The target was the excreted virulence factor EspC (type VII ESX, diderm) from Streptoalloteichus, possibly a single domain of it.

Target sequence: MSGFEMSPEHLGRAIGDIDSAVARLEEAQRTLDGAKGDPSAFGVSDEGAALGGKWNTVVEARQREVAEEIAALRDLQVGLDDALREYEAAERENRAAADAVSGGAR

Starting nanobody (VHH), numbered sequentially along the chain: EVQLVESGGGLVQPGGSLRLSCAASGRTRYIQSMAWFRQAPGQEREFVAGIRWSDGSTLYADSVRGRFTNSRDNSKNTLYLQMNSLRAEDTAVYYCAASYSGVFDLLYNEVFYIYWGQGTLVTVSS

Backbone model:
Amino acid sequence: MSGFEMSPEHLGRAIGDIDSAVARLEEAQRTLDGAKGDPSAFGVSDEGAALGGKWNTVVEARQREVAEEIAALRDLQVGLDDALREYEAAERENRAAADAVSGGAR
Amino acid sequence: EVQLVESGGGLVQPGGSLRLSCAASGRTRYIQSMAWFRQAPGQEREFVAGIRWSDGSTLYADSVRGRFTNSRDNSKNTLYLQMNSLRAEDTAVYYCAASYSGVFDLLYNEVFYIYWGQGTLVTVSS
């Protein structure tokens, strides 16, 4: 289909961009985990405890979303890494074939 | 895309030992952490032990520290849990879990894990 998707420079940058995105998401996970809190910070009343529980439920939902996003990015990265490895192997074979022709039939 | 299969559960007397195994298959290359959780009847699932895959660093729940040892075999993509000095309160279904993130301080948190096994039953009884 498209030759531009086979560029090793594009694949390498995409892999690096995914690494960077995952690192930012891991920072978000740490921040979210620290945001879960003592429900008593909303007071000792029934209303304060209920608010604290709702907050932690929202934080945990966000943590799941981040974990799923990391998983999706890593799945994509596996495919890109496989494509890059295939490209590099093909280039080594092409160079070896060209060297054999140059060395044998000059 | 990752499949986890636990094994090694069974019936054991108090003070006994068991070794659980969790074999990972599928797209395992980017697994960065794995953990054991357990759930006794009528209880919430609780963290037991987690391992960061890159360096083998392990975080333990207080209730098992000193009795359980987490370890890994990278060549087989397998997580092990050596359980010693077993007690009745260790009776539970033990689950293996995996994540593509390797944040050590989050190994305890079940929302961190995307892939889960079917569980293996450990019964500690006289």

All structures and effects described here were computed, and none was confirmed by experiment.

For the binder carrying F112V, predicted association with the target was favored over the template, the best design so far (here the starting nanobody). In CDR3, Phe112 had only grazed the target's Gln29 and Ala67, whereas Val112 packed against Gln29. The compact side chain probably fitted this helical surface more easily than the ring. This design became the template.

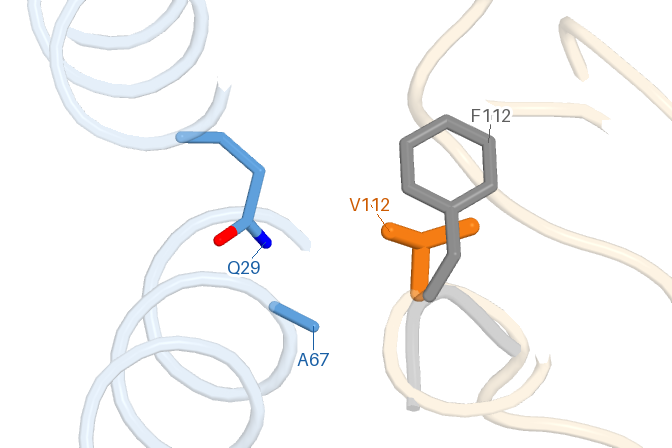
F112V beside target Gln29 and Ala67, with the old side chain in gray, the new one in orange and target residues in blue. Throughout, dashed lines are the polar contacts of just the one model drawn; the description keeps to bonds found in a majority of the models.

R29V+G102Y was predicted to render the binder less potent than the template. In CDR1, Arg29 had formed salt bridges with the target's Asp81 and Asp82, while Val29 merely brushed its Val78. Tyr102, like the glycine before it, hardly reached target Glu26, and the binder's Ser101 lost its hydrogen bond to that residue. The missing salt bridges were a likely cost, though neither mutation was tested alone.

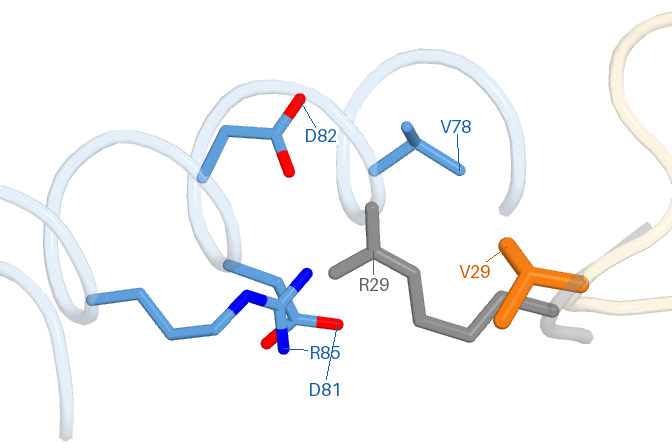
R29V with target Val78, Asp81, Asp82 and Arg85.

Q32E+L106N produced modelled binding about equivalent to the template's. Gln32 had been at the fringe of target Arg74, and Glu32 found no lasting partner. Asn106 gave up the leucine's packing on target Gln29 and Arg30, stayed against Asp33 and hydrogen-bonded to Gln63. Hydrogen bonds elsewhere were both gained and lost, so the changes may have cancelled out. Neither mutation was kept.

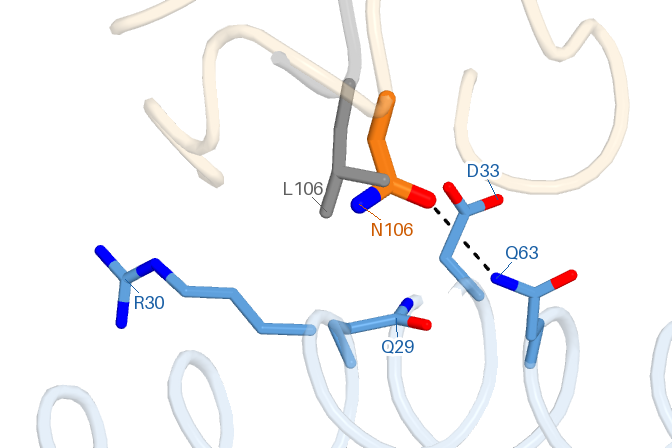
L106N with target Gln29, Arg30, Asp33 and Gln63.

With Q32K, computed association was on par with the template, which was retained. Lys32 put a positive charge near the target's Arg74, which the glutamine had scarcely contacted. The lack of a clear penalty suggested that this CDR1 position was peripheral to the interface.

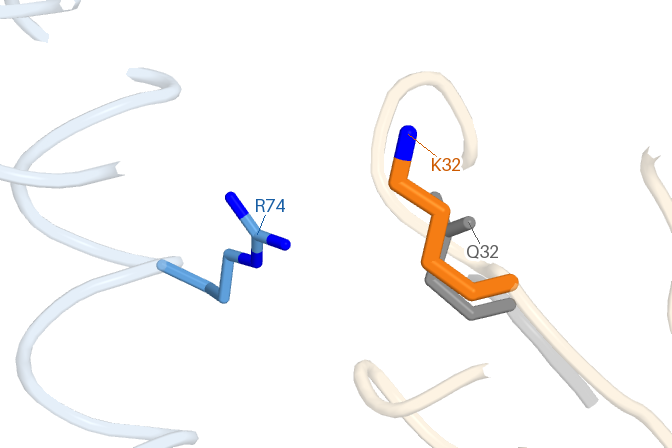
Q32K near target Arg74.

Y108N was expected to make the binder less potent than the template. Tyr108 in CDR3 had hydrogen-bonded to the target's Asp33, but Asn108 made no stable contact. Asparagine can also donate hydrogen bonds, so the missing property was probably the tyrosine's reach.

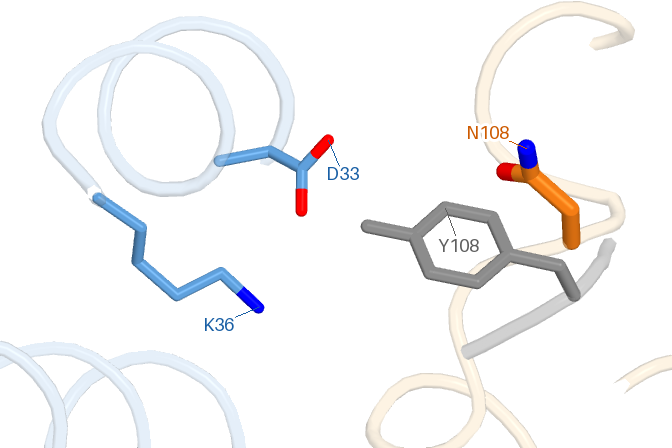
Y108N with target Asp33 and Lys36.

D105R gave far looser predicted binding than the template. Asp105 in CDR3 had no steady partner on the target, yet the variant could not be placed reliably, so contacts did not explain the loss. One possibility was that the acid mattered to the loop's shape or to charge balance near the target's Arg30.

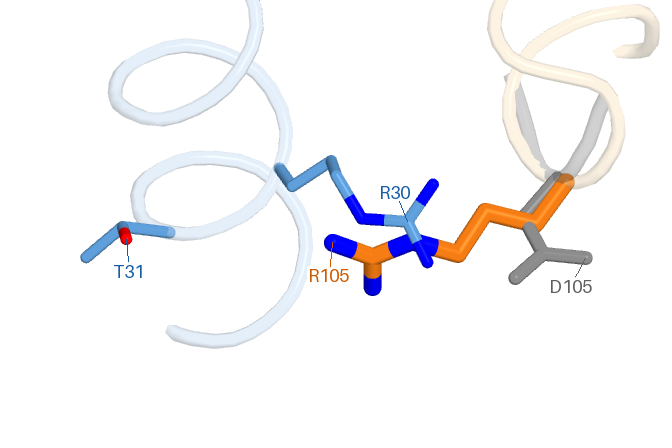
D105R laid onto the template's pose, with target Arg30 and Thr31.

For the binder carrying Y30V+V111N, modelled association was favored over the template. Tyr30 had lain across the target's Arg74, Gln77 and Val78, and Val30 kept only the Val78 contact. Val111 had rested on target Gln63 and Arg64, whereas Asn111 packed on Glu60 and Arg64 and hydrogen-bonded to the latter, a plausible match of an amide to a charged surface. The binder's Tyr100 also gained a backbone hydrogen bond to target Arg74. The credit could not be divided, and both mutations entered the template.

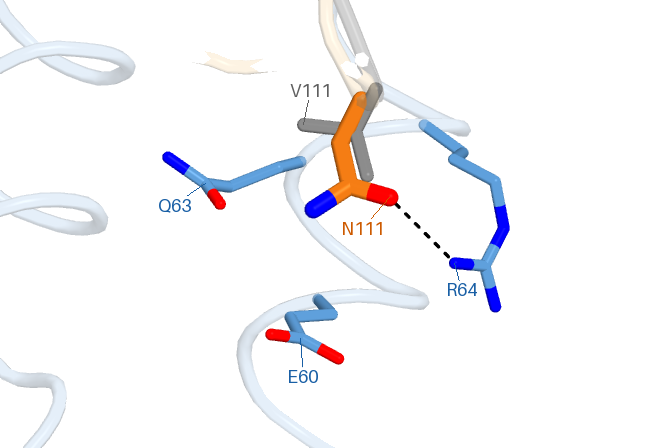
V111N with target Glu60, Gln63 and Arg64.

D105E was predicted to leave the binder about as potent as the template. The longer Glu105 reached the target's Arg30 and formed a salt bridge that the aspartate had lacked, while the binder's Tyr100 lost its backbone bond to target Arg74. Preserving the negative charge appeared to be tolerated, but the mutation was not adopted.

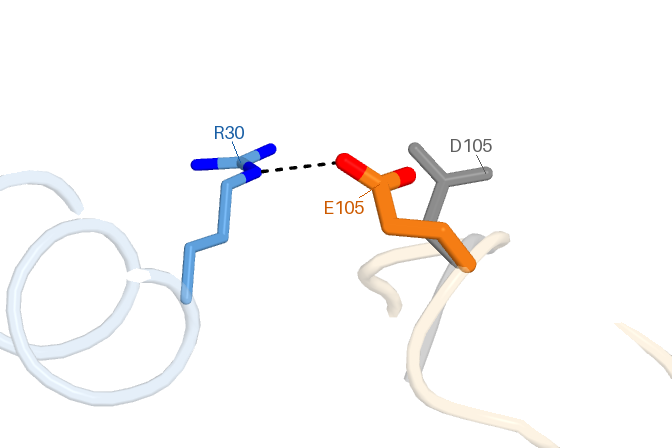
D105E beside target Arg30.

S101H produced looser computed binding than the template. Ser101 in CDR3 had both packed against and hydrogen-bonded to the target's Glu26. His101 packed on Glu26 and Ile70 without that bond, suggesting that a small, well-placed hydroxyl was worth more here than added bulk.

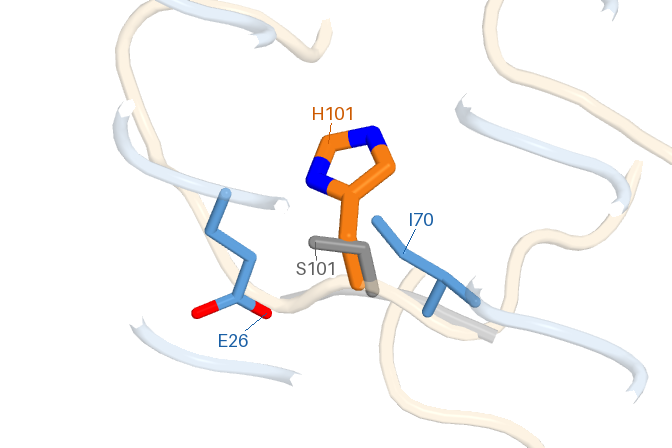
S101H with target Glu26 and Ile70.

With S101R+Y108H, predicted association was strongly disfavored relative to the template. The replaced serine and tyrosine had hydrogen-bonded to the target's Glu26 and Asp33, respectively. No dependable binding arrangement emerged, so the new contacts were unknown, and this design alone could not show which mutation was responsible.

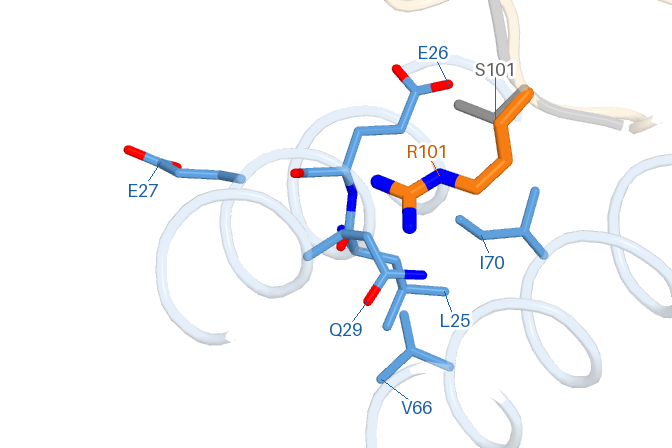
S101R laid onto the template's pose, with target Leu25, Glu26, Glu27, Gln29, Val66 and Ile70.

R27W+R29W was expected to render the binder much less potent than the template. Arg27 had hydrogen-bonded to the backbone of target Asp75 and packed on Val78, while Arg29 had paired with target Asp81 and Asp82. The variant's position on the target was uncertain. Bulky, uncharged rings were presumably poor substitutes for flexible cations along this acidic stretch of helix.

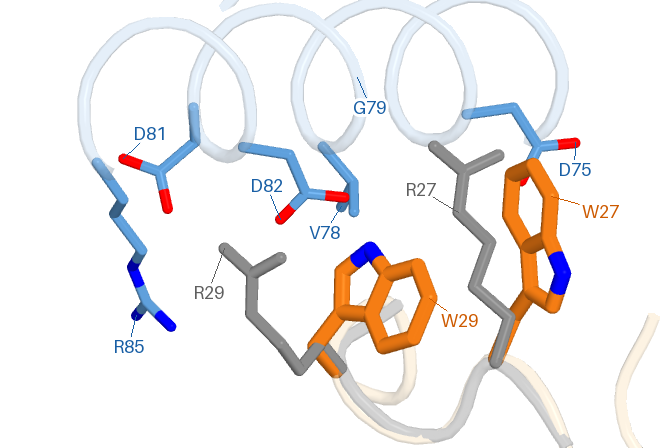
R27W+R29W laid onto the template's pose, with target Asp75, Val78, Gly79, Asp81, Asp82 and Arg85.

D105H resulted in far looser modelled binding than the template. Again there was no stable Asp105 contact to lose and no trustworthy complex to inspect. Histidine is mostly neutral, so the pattern across arginine, glutamate and histidine pointed to a need for the acid itself, beyond simply avoiding a positive charge.

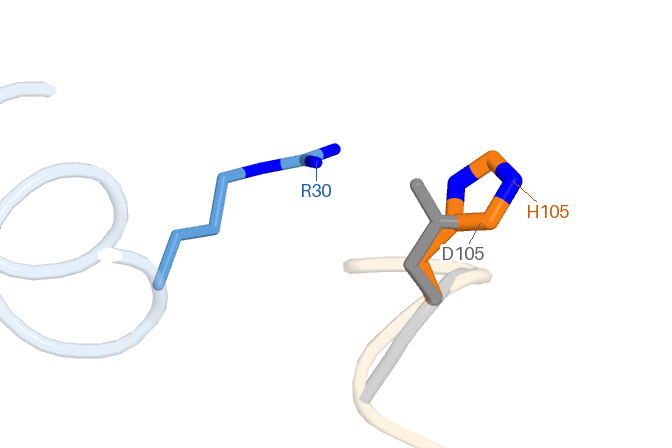
D105H laid onto the template's pose, near target Arg30.

For the binder carrying Y100T, computed association was favored over the template. Tyr100 in CDR3 had packed on the target's Ala71, Arg74 and Asp75 and hydrogen-bonded to Asp75. Thr100 let go of Asp75, kept the other packing and the backbone bond to Arg74, and added a hydrogen bond to the backbone of Ala71. The binder's Arg27 now packed on target Asp75, and its Val30 on target Arg74. The smaller residue may have let both loops settle against the helix, and Y100T was carried forward.

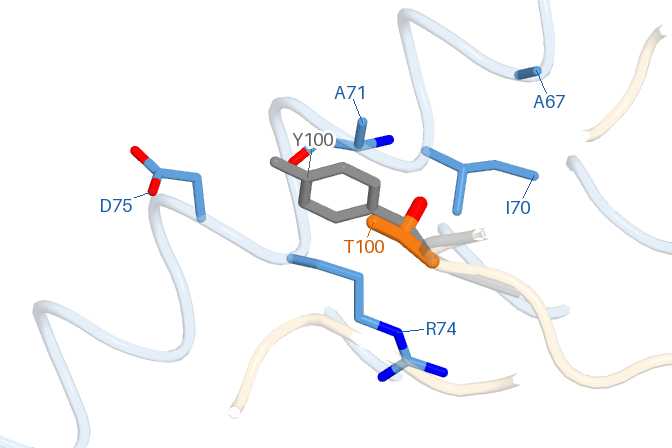
Y100T with target Ala67, Ile70, Ala71, Arg74 and Asp75.

R27N+V30Y was predicted to make the binder less potent than the template. Arg27 had by now formed a salt bridge with the target's Asp75, whereas Asn27 only skimmed its Val78. The restored Tyr30 added packing on target Gln77 and a hydrogen bond to Asp81, but the binder's Thr100 lost its backbone bond to target Arg74. The tyrosine's extra contacts apparently did not offset these losses, although the mutations were not separated.

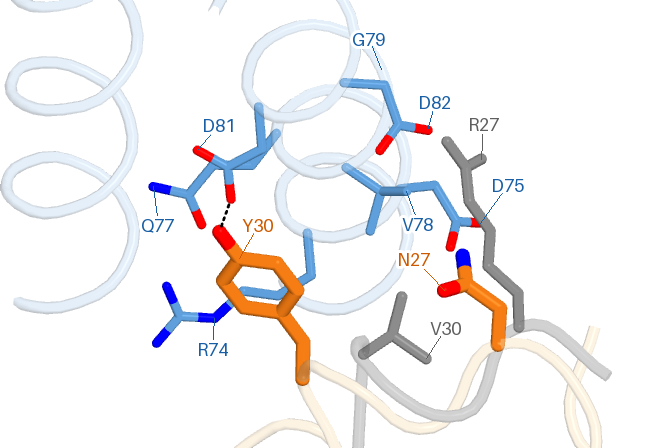
R27N+V30Y with target Arg74, Asp75, Gln77, Val78, Gly79, Asp81 and Asp82.

N111D produced looser predicted binding than the template. Asn111 had sat against the target's Glu60 and Arg64 and hydrogen-bonded to Arg64. With Asp111, the binder docked differently and this residue held no steady contact. The two side chains are nearly the same shape, so repulsion from Glu60 or loss of the amide donor was a plausible cause.

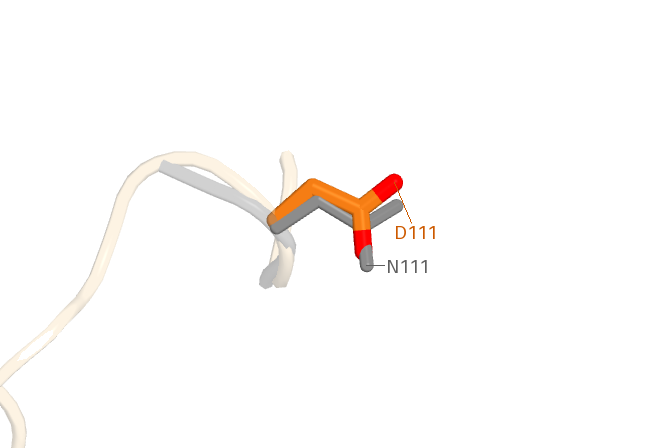
N111D with the old binder laid onto the new pose, where no target residue was close enough to draw.

With T100W+L106I, modelled association was disfavored relative to the template. Trp100 extended its packing to the target's Ile70 but lacked the threonine's hydrogen bond to the Ala71 backbone. Ile106 touched target Gln29 and Asp33 just as the leucine had. The binder's Ser101 also traded its hold on target Glu26 for a bond to Gln29. The large ring was the likelier source of the disturbance, though it was not tested alone.

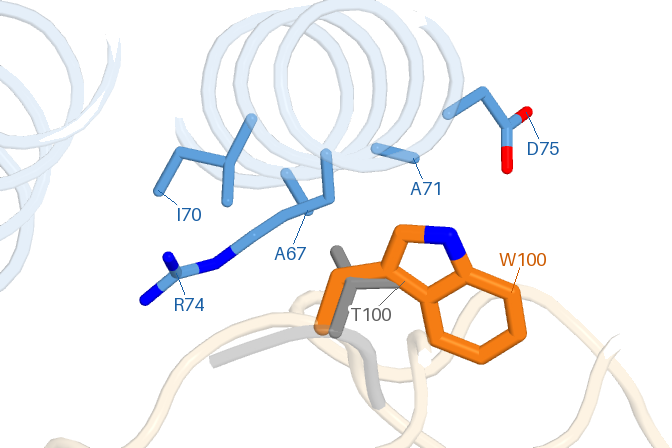
T100W with target Ala67, Ile70, Ala71, Arg74 and Asp75.

S101R was expected to render the binder much less potent than the template. Ser101 had hydrogen-bonded to the target's Glu26 and packed on Glu26 and Ile70, and the arginine variant yielded no reliable pose. Despite a charge complementary to Glu26, arginine was probably too large for the site. This mutation alone could therefore have accounted for the result of S101R+Y108H.

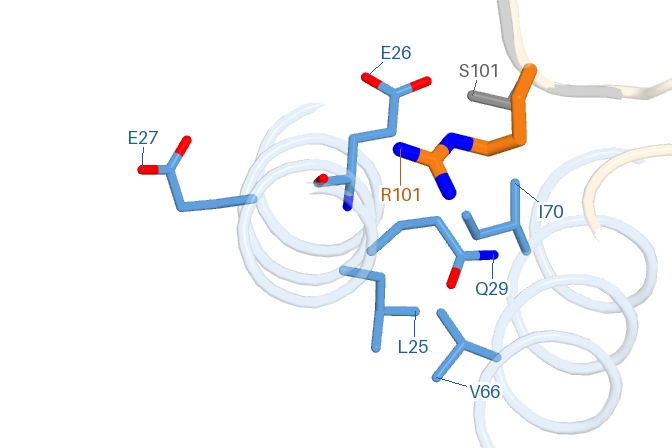
S101R laid onto the template's pose, with target Leu25, Glu26, Glu27, Gln29, Val66 and Ile70.

N109Y gave looser computed binding than the template. Asn109 in CDR3 had hydrogen-bonded to the target's Asp33 and Gln63, while Tyr109 only packed on Asp33. The binder's Leu106 and Tyr108 lost their own packing on Asp33, and a new salt bridge from its Asp105 to target Arg30 did not compensate. The small amide seemed better suited to linking these polar residues.

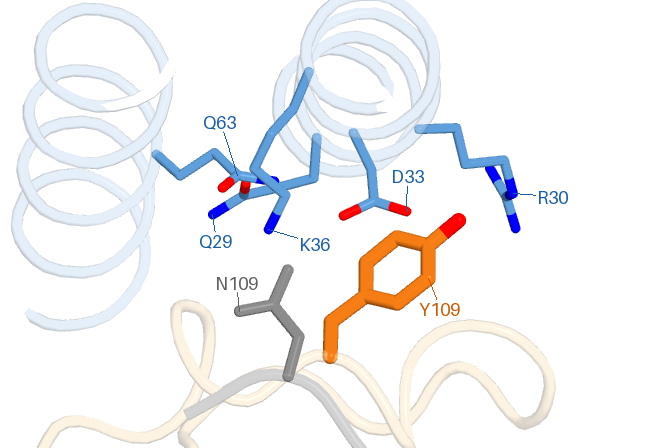
N109Y with target Gln29, Arg30, Asp33, Lys36 and Gln63.

For the binder carrying R27K, predicted association was on par with the template, which stayed unchanged. Lys27 preserved the salt bridge to target Asp75 and the packing on Asp75 and Val78, and added a hydrogen bond to the Asp75 backbone. Either long, positively charged side chain appeared to serve.

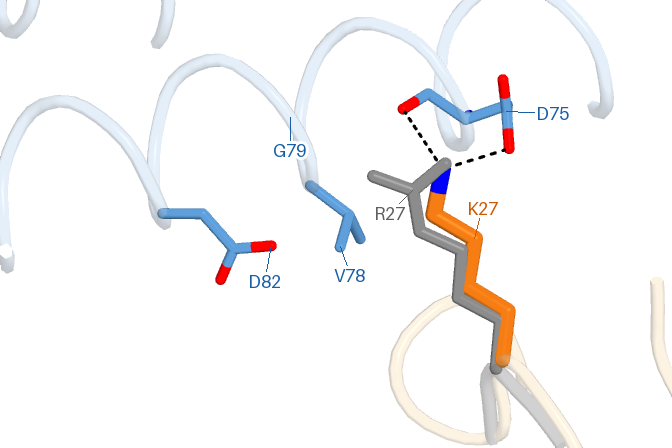
R27K with target Asp75, Val78, Gly79 and Asp82.

The best design overall carried Y30V+Y100T+V111N+F112V. It was predicted to bind far better than the starting nanobody, with a confidently modelled interface.

Final sequence: EVQLVESGGGLVQPGGSLRLSCAASGRTRVIQSMAWFRQAPGQEREFVAGIRWSDGSTLYADSVRGRFTNSRDNSKNTLYLQMNSLRAEDTAVYYCAASTSGVFDLLYNENVYIYWGQGTLVTVSS

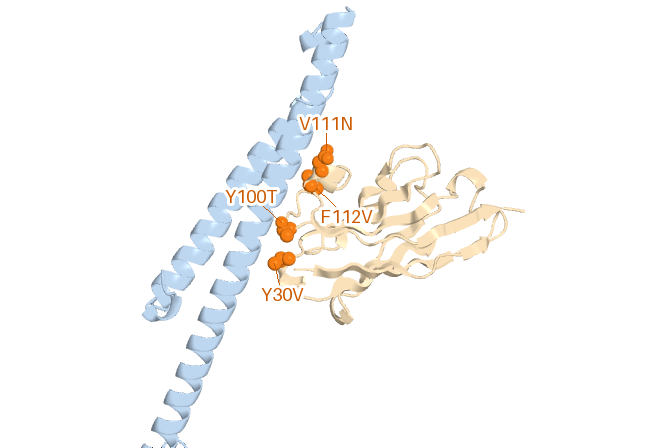
The final complex, with the target in pale blue, the binder in pale orange and side chains that differ from the start as orange spheres.

The predictions favored a binder that met this largely helical, charged surface with matching charges and compact side chains. In CDR1, that meant arginine or lysine at 27 for target Asp75, and arginine at 29 for target Asp81 and Asp82. In CDR3, they favored small hydroxyl residues, with Thr100 against target Ala71 and Arg74, and Ser101 at target Glu26. Hydrogen bonds from the binder's Tyr108 and Asn109 held target Asp33, and its neutral Asn111 suited target Glu60 and Arg64. The binder's Val30, Val103, Leu106, Val112 and Ile114 supplied packing, though 103 and 114 were never varied. Binder position 105 appeared to need an acid even without a steady contact, while 32 tolerated either charge.

The predictions argued against stripping the positive charges from CDR1, enlarging residue 101, shortening Tyr108, removing the acid at 105 or introducing one at 111. They also gave no support to adding aromatic bulk: every design that introduced a new ring was predicted to bind worse, while each accepted design had replaced an aromatic residue with valine or threonine.